Scientist: What surface does the binder cover on this target, the DUF2188 domain-containing protein from Micrococcaceae?

Colleague: It covers several strands and their neighbouring loops, where small nonpolar side chains lie among histidines and charged residues.

Scientist: The target sequence is: MSTAPEQKAVKAYVFHVKPVEGEDEKKWDLHRIRTSKHEHFHTVQQAVAAAHEEAGTHAAHIVIHALDGHAYREYDLD

The starting design, a helical minibinder of 85 residues, is: SKAEEAAKVILLKAFNQQVDTIAKRLLKKYGKNPSEKQVEFMVEKLLSRMITANPGLEKFLVEKVGDRIAKKAIKRLLKELKAQQ

Modelled complex:
């Protein structure tokens, strides 16, 4: 029966999109918090699209940072 | 480790100081009892804000250790929501 709790199988995700320091052409870092995975992209839009794809059906939130580190935009995905 | 335990105390203490306000905002926003998934989502957002405020804490929130802290925060927020209804 589907009434058994399976809460640990469905987790909410939070992603941070931050500028990459240095010379890399891919100037934007995508990081799902509480993981060690980092992925770089040429644009914020590409990073957001990747976050959306990784989130799939998970409830998800994204935080986009300015060059000085502050969050200038954040919102729920879907 | 001792560093992990200290970080856990700091994180849960910071959360507990805000839990009443967070519960009030959730009830006002949803106009009904928030679901467990909505509570979990709020906890993840709060952990994200704590990491933003102190990036050195993130390493203590990775994987199973972080899941245990999140679970305790979820239980505490659910308790507070029930108390305010």
């Amino acid at each position: 029966m589907s009434t058994a709790p399976e809460q640990k199988a469905v987790k909410a995700y939070v992603f941070h999109v931050k500028p990459v320091e240095g010379e890399d052409e891919k100037k934007w870092d995508l990081h799902r918090i509480r993981t060690s995975k980092h992925e770089h992209f040429h644009t914020v839009q590409q990073a957001v699209a990747a976050a959306h794809e990784e989130a799939g059906t998970h409830a998800a939130h994204i935080v986009i940072h300015a060059l000085d580190g502050h969050a200038y935009r954040e919102y729920d995905l879907d | 480790s001792k560093a992990e335990e200290a970080a856990k105390v700091i994180l849960l203490k910071a959360f507990n100081q805000q839990v009443d306000t967070i519960a009030k905002r959730l009830l006002k926003k949803y106009g009904k009892n928030p679901s467990e998934k909505q509570v979990e989502f709020m906890v993840e957002k709060l952990l994200s804000r704590m990491i933003t405020a102190n990036p050195g804490l993130e390493k203590f929130l990775v994987e199973k250790v972080g899941d245990r802290i999140a679970k305790k925060a979820i239980k505490r927020l659910l308790k507070e929501l029930k108390a305010q209804q």

What are the comparisons based on?

Colleague: The structures are predicted, and every binding outcome is computed from them, not measured. Each candidate makes one edit to the baseline, the best design so far.

Scientist: What happens with binder Ile51 to Gln, in helix 2?

Colleague: Ile51 has no consistent target contact in the starting design. The candidate comes out behind in the prediction, with no reliable placement on the target. The starting contacts don't explain why.

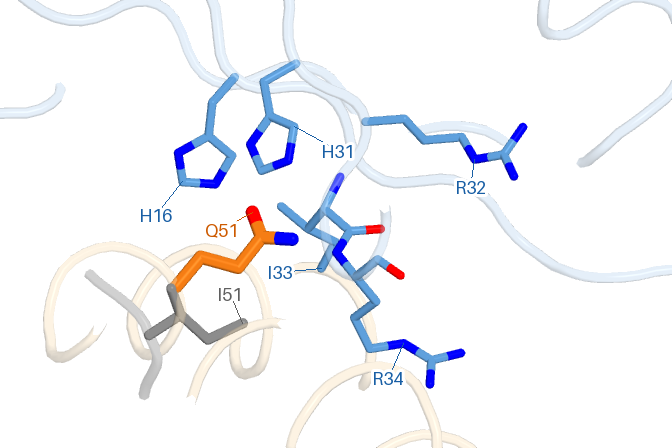
Binder Ile51 to Gln is overlaid on the baseline pose, with the old side chain gray, the new one orange, and target residues, including His16 and Ile33, blue. These views use one predicted model apiece and draw its polar contacts as dashes; the text follows the consensus of the predictions, so the two can differ.

Scientist: And Val62 to Thr, in a binder loop?

Colleague: Val62 rests against target Arg34. The predicted effect is negative, and the binding arrangement becomes uncertain. Threonine keeps the shape but swaps a methyl for a hydroxyl, which may suit that particular spot less well.

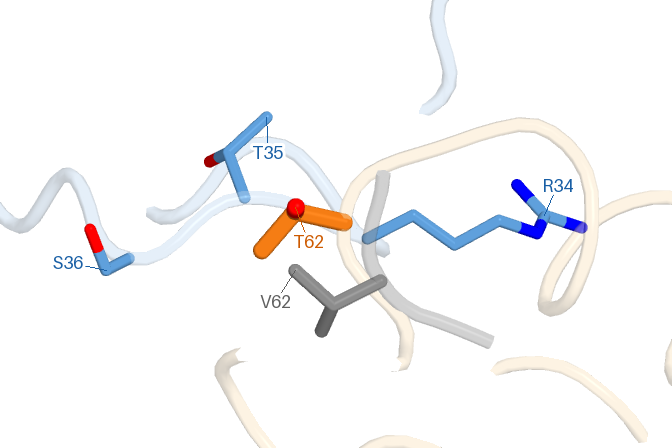
Binder Val62 to Thr is shown with target Arg34, Thr35 and Ser36.

Scientist: What about Lys45 to Arg, in helix 2?

Colleague: Lys45 lies against target His61 and forms a salt bridge with target Asp76. This candidate is a poorer predicted binder, without a dependable pose. The charge is preserved, so arginine's broader tip may be the difficulty.

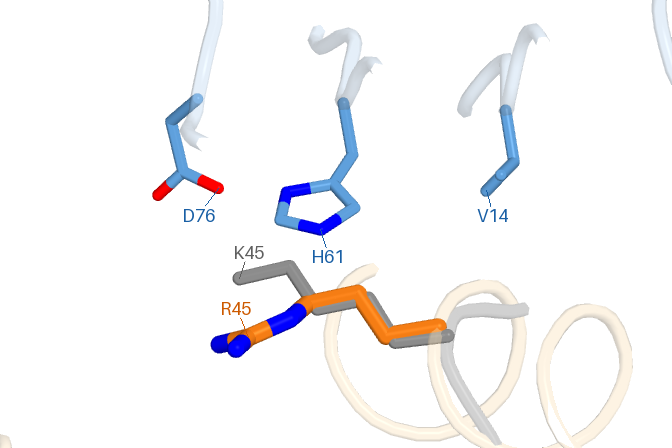
Binder Lys45 to Arg is overlaid on the baseline pose beside target Val14, His61 and Asp76.

Scientist: How does Gly66 to Ile fare, in helix 4?

Colleague: Gly66 makes a backbone hydrogen bond to target Arg34. The edit falls behind in the prediction, and no clear pose emerges. A branched side chain might crowd the arginine's approach to the backbone.

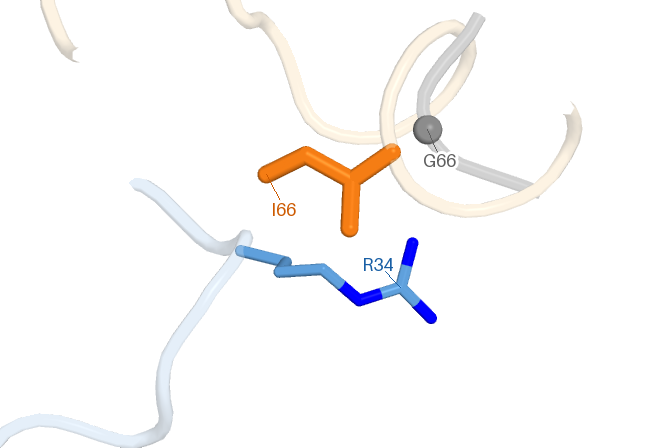
Binder Gly66 to Ile is overlaid on the baseline pose beside target Arg34.

Scientist: And Phe41 to Tyr, in helix 2?

Colleague: Phe41 nestles against target Ala12, Ala59, Ala60, His61 and Asp76. The predicted effect is negative, leaving the placement uncertain. This alanine-rich patch may accommodate an added hydroxyl poorly.

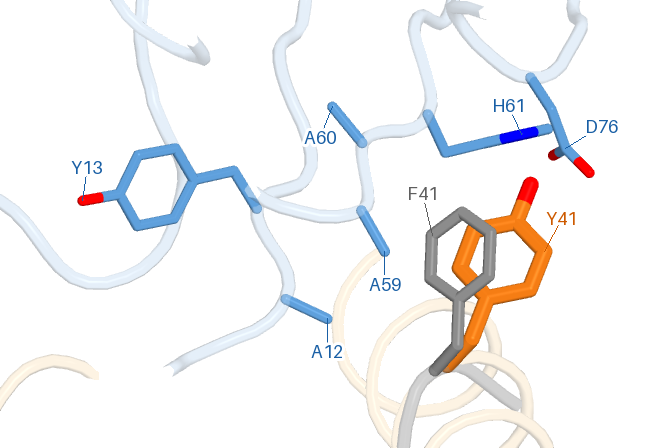
Binder Phe41 to Tyr is overlaid on the baseline pose among target Ala12, Ala59, Ala60, His61 and Asp76.

Scientist: What does Lys37 to Glu do, in the same helix?

Colleague: Lys37 makes no sustained contact with the target. The candidate comes out far ahead in the prediction and becomes the baseline. Glu37 has no steady partner either, so direct contacts don't explain the gain. Reversing the charge might improve longer-range electrostatics or stabilize the helix in this lysine-rich binder.

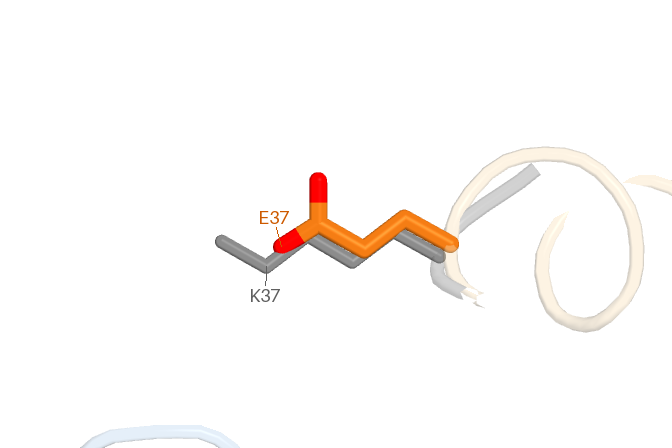
Binder Lys37 to Glu is shown with no target residue close enough to draw.

Scientist: What about Leu61 to Tyr, in helix 3?

Colleague: Leu61 touches target Arg34 and makes a backbone hydrogen bond to it. The result is a far poorer predicted binder. Tyr61 touches target Ile33 and Arg34, bonding backbone to backbone with the latter. Binder Glu44 gains packing against both, as does binder Ser48 against target His16. However, binder Ile51 loses target Ile33, and binder Glu58 loses its hydrogen bond to the Arg34 backbone. The large ring may shift the interface, displacing contacts worth more than those it adds.

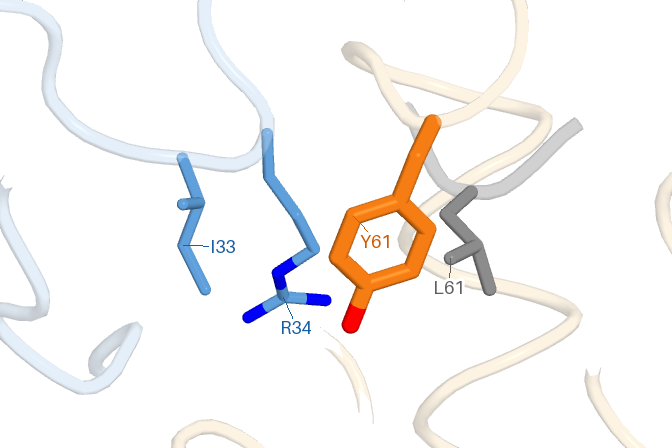
Binder Leu61 to Tyr is shown with target Ile33 and Arg34.

Scientist: And Phe41 to Ile?

Colleague: The binder's ring still covers the target's alanine patch, His61 and Asp76. The predicted effect is strongly negative, with no trustworthy pose. Isoleucine is nonpolar too, but probably cannot reproduce the ring's reach and flat face.

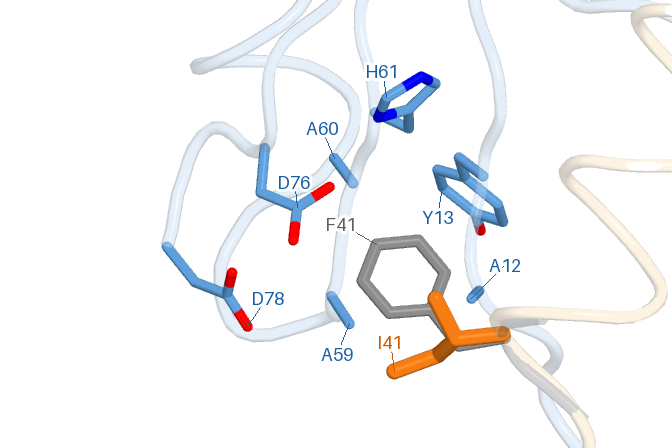
Binder Phe41 to Ile is overlaid on the baseline pose near target Ala12, Ala59, Ala60 and His61.

Scientist: How does Ala70 to Val fare, in helix 4?

Colleague: Ala70 has no regular target partner. This candidate is a better predicted binder and becomes the baseline, retaining Glu37. Val70 only grazes target Arg34, but binder Glu40 gains a hydrogen bond to the backbone of target Ala12, and binder Glu63 bonds backbone to backbone with Arg34. The extra bulk may help indirectly, by adjusting how the binder sits.

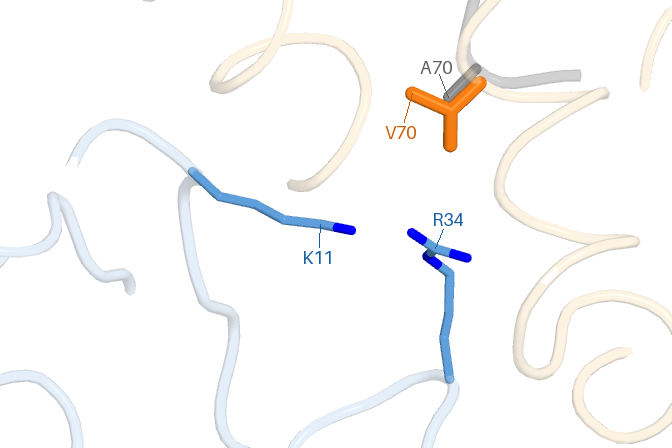
Binder Ala70 to Val is shown with target Lys11 and Arg34.

Scientist: What happens with Ile51 to Lys?

Colleague: In this baseline, Ile51 leans on target His16 and Ile33. The candidate lands far behind in the prediction and cannot be placed reliably. Together with the glutamine result, that suggests a preference for a nonpolar side chain here.

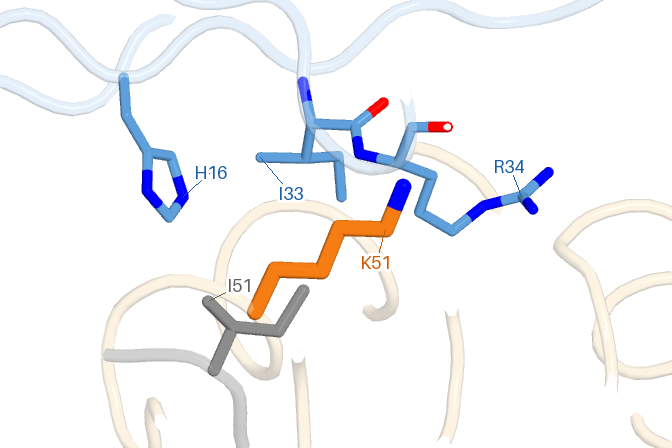
Binder Ile51 to Lys is overlaid on the baseline pose beside target His16, Ile33 and Arg34.

Scientist: And Val62 to Glu?

Colleague: Val62 still rests on target Arg34. The prediction is essentially unchanged, so the baseline stays. Glu62 keeps that packing without forming a salt bridge, perhaps using its carbon stem. Polarity alone therefore cannot explain the threonine result, although that edit is made on a different baseline.

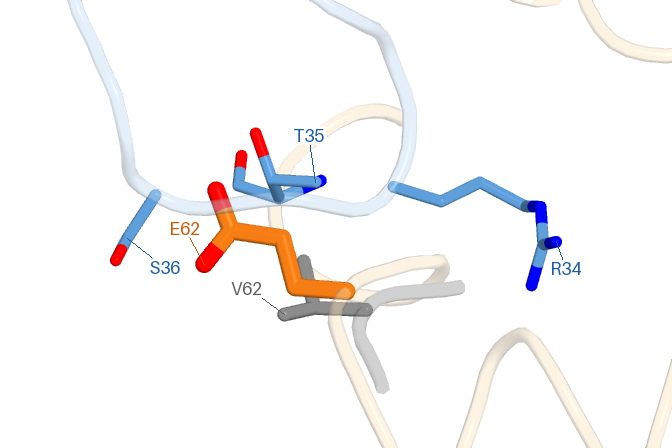
Binder Val62 to Glu is shown with target Arg34, Thr35 and Ser36.

Scientist: What about Phe41 to Val?

Colleague: Phe41 spans target Ala12, Ala59, Ala60, His61 and Asp76. Valine gives a much poorer predicted binder, with an unresolved pose. It is probably too short to cover the patch. With tyrosine and isoleucine also behind, both the ring's shape and its nonpolar tip seem to matter.

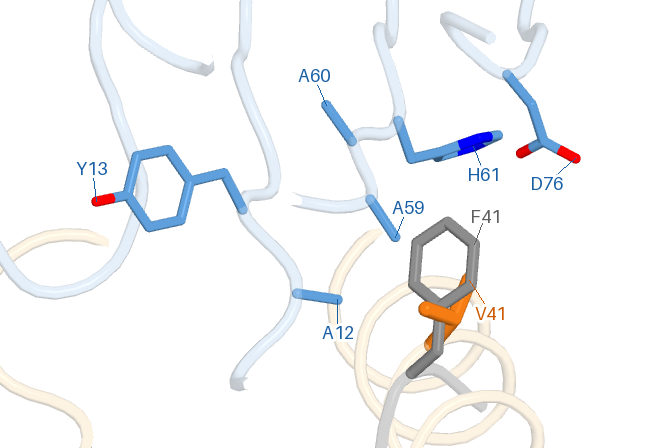
Binder Phe41 to Val is shown among target Ala12, Ala59, Ala60, His61 and Asp76.

Scientist: What does Glu44 to Ala do, in helix 2?

Colleague: Glu44 forms a salt bridge with target Arg34. The predicted effect is large and negative, and the complex has no convincing arrangement. Alanine cannot pair with the arginine's charge, which suggests that this bridge helps anchor the binder.

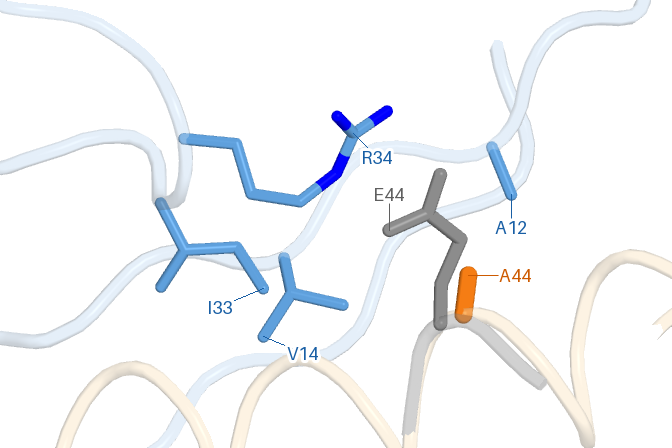
Binder Glu44 to Ala is overlaid on the baseline pose near target Ala12, Val14, Ile33 and Arg34.

Scientist: And Ser48 to Ile, one turn along?

Colleague: Ser48 sits against target Val14 and hydrogen bonds to target His16. The candidate comes out far behind in the prediction, its placement uncertain. Isoleucine lacks the hydroxyl and adds bulk, so lost bonding, crowding or both could be responsible.

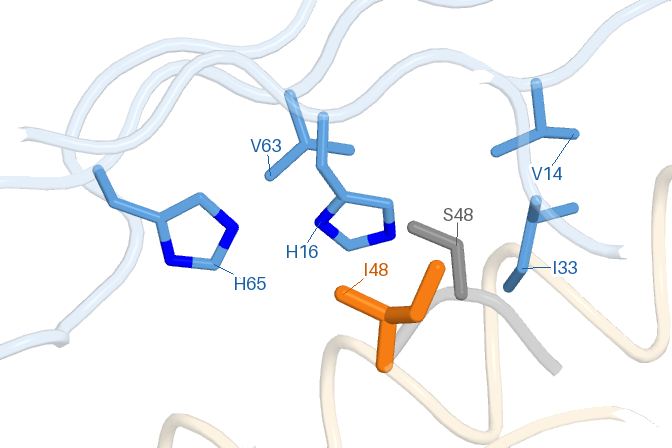
Binder Ser48 to Ile is shown with target Val14, His16, Ile33, Val63 and His65.

Scientist: How does Leu61 to Ile fare?

Colleague: Leu61 offers target Arg34 both packing and a backbone hydrogen bond. The two designs come out about level in the prediction, and leucine stays. Ile61 keeps the packing without the hydrogen bond. Set beside tyrosine, this suggests that moderate size matters more than that bond.

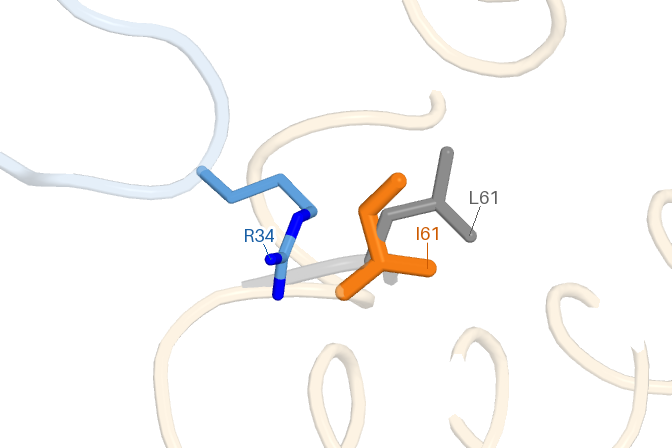
Binder Leu61 to Ile is shown with target Arg34.

Scientist: What about Val70 to Asp?

Colleague: Val70 just brushes target Arg34. The predicted effect is strongly negative, with no reliable pose, despite the opposite charge nearby. Aspartate may be costly to shield from water here, or may weaken the helix.

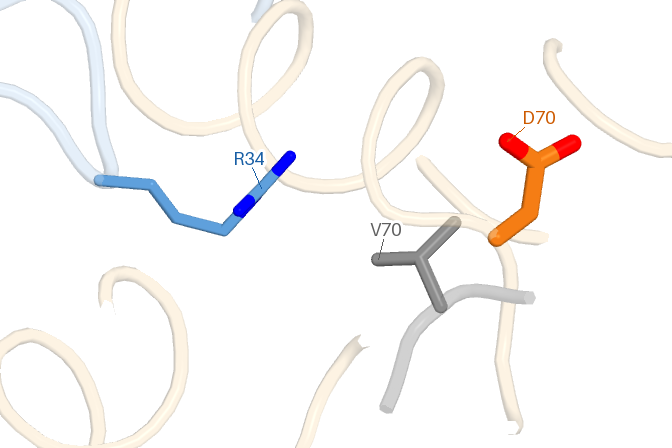
Binder Val70 to Asp is overlaid on the baseline pose beside target Arg34.

Scientist: Which design is best overall?

Colleague: The one carrying Lys37 to Glu and Ala70 to Val, a far better predicted binder than the start, with a confidently modelled interface. Its sequence is: SKAEEAAKVILLKAFNQQVDTIAKRLLKKYGKNPSEEQVEFMVEKLLSRMITANPGLEKFLVEKVGDRIVKKAIKRLLKELKAQQ

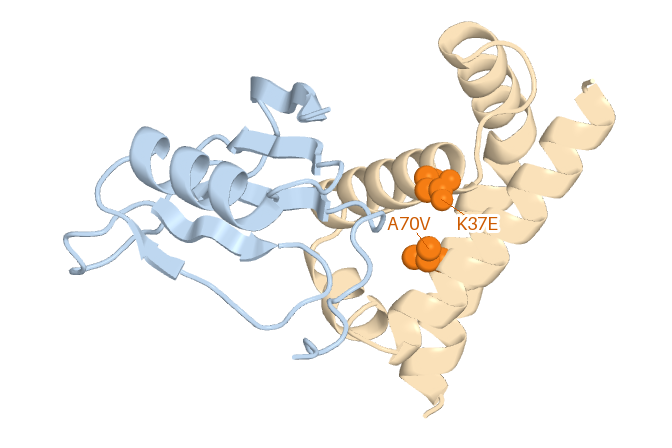
The final complex shows the target in pale blue and the binder in pale orange, with the edited side chains, Glu37 and Val70, as orange spheres.

Scientist: So what does this target want from a binder?

Colleague: Along binder helix 2, the predictions favor phenylalanine at 41 over the target's alanine patch, glutamate at 44 paired with target Arg34, and lysine at 45 paired with target Asp76. They also favor a small hydrogen-bonding residue at 48 facing target His16, and a nonpolar one at 51 against target His16 and Ile33.

Target Arg34 is the modelled hub, also engaged by binder Glu58, Glu63 and Asp67, none of which is varied here. Around it, the predictions favor leucine or isoleucine at binder position 61, valine or glutamate at 62, glycine at 66 and valine at 70. Glutamate is preferred to lysine at 37, even without steady contact.

They disfavor bulkier replacements at 48, 61 and 66, polar ones at 51, threonine at 62, aspartate at 70, and removing the ring at 41 or the charge at 44. Even close substitutes, tyrosine at 41 and arginine at 45, are predicted to weaken binding.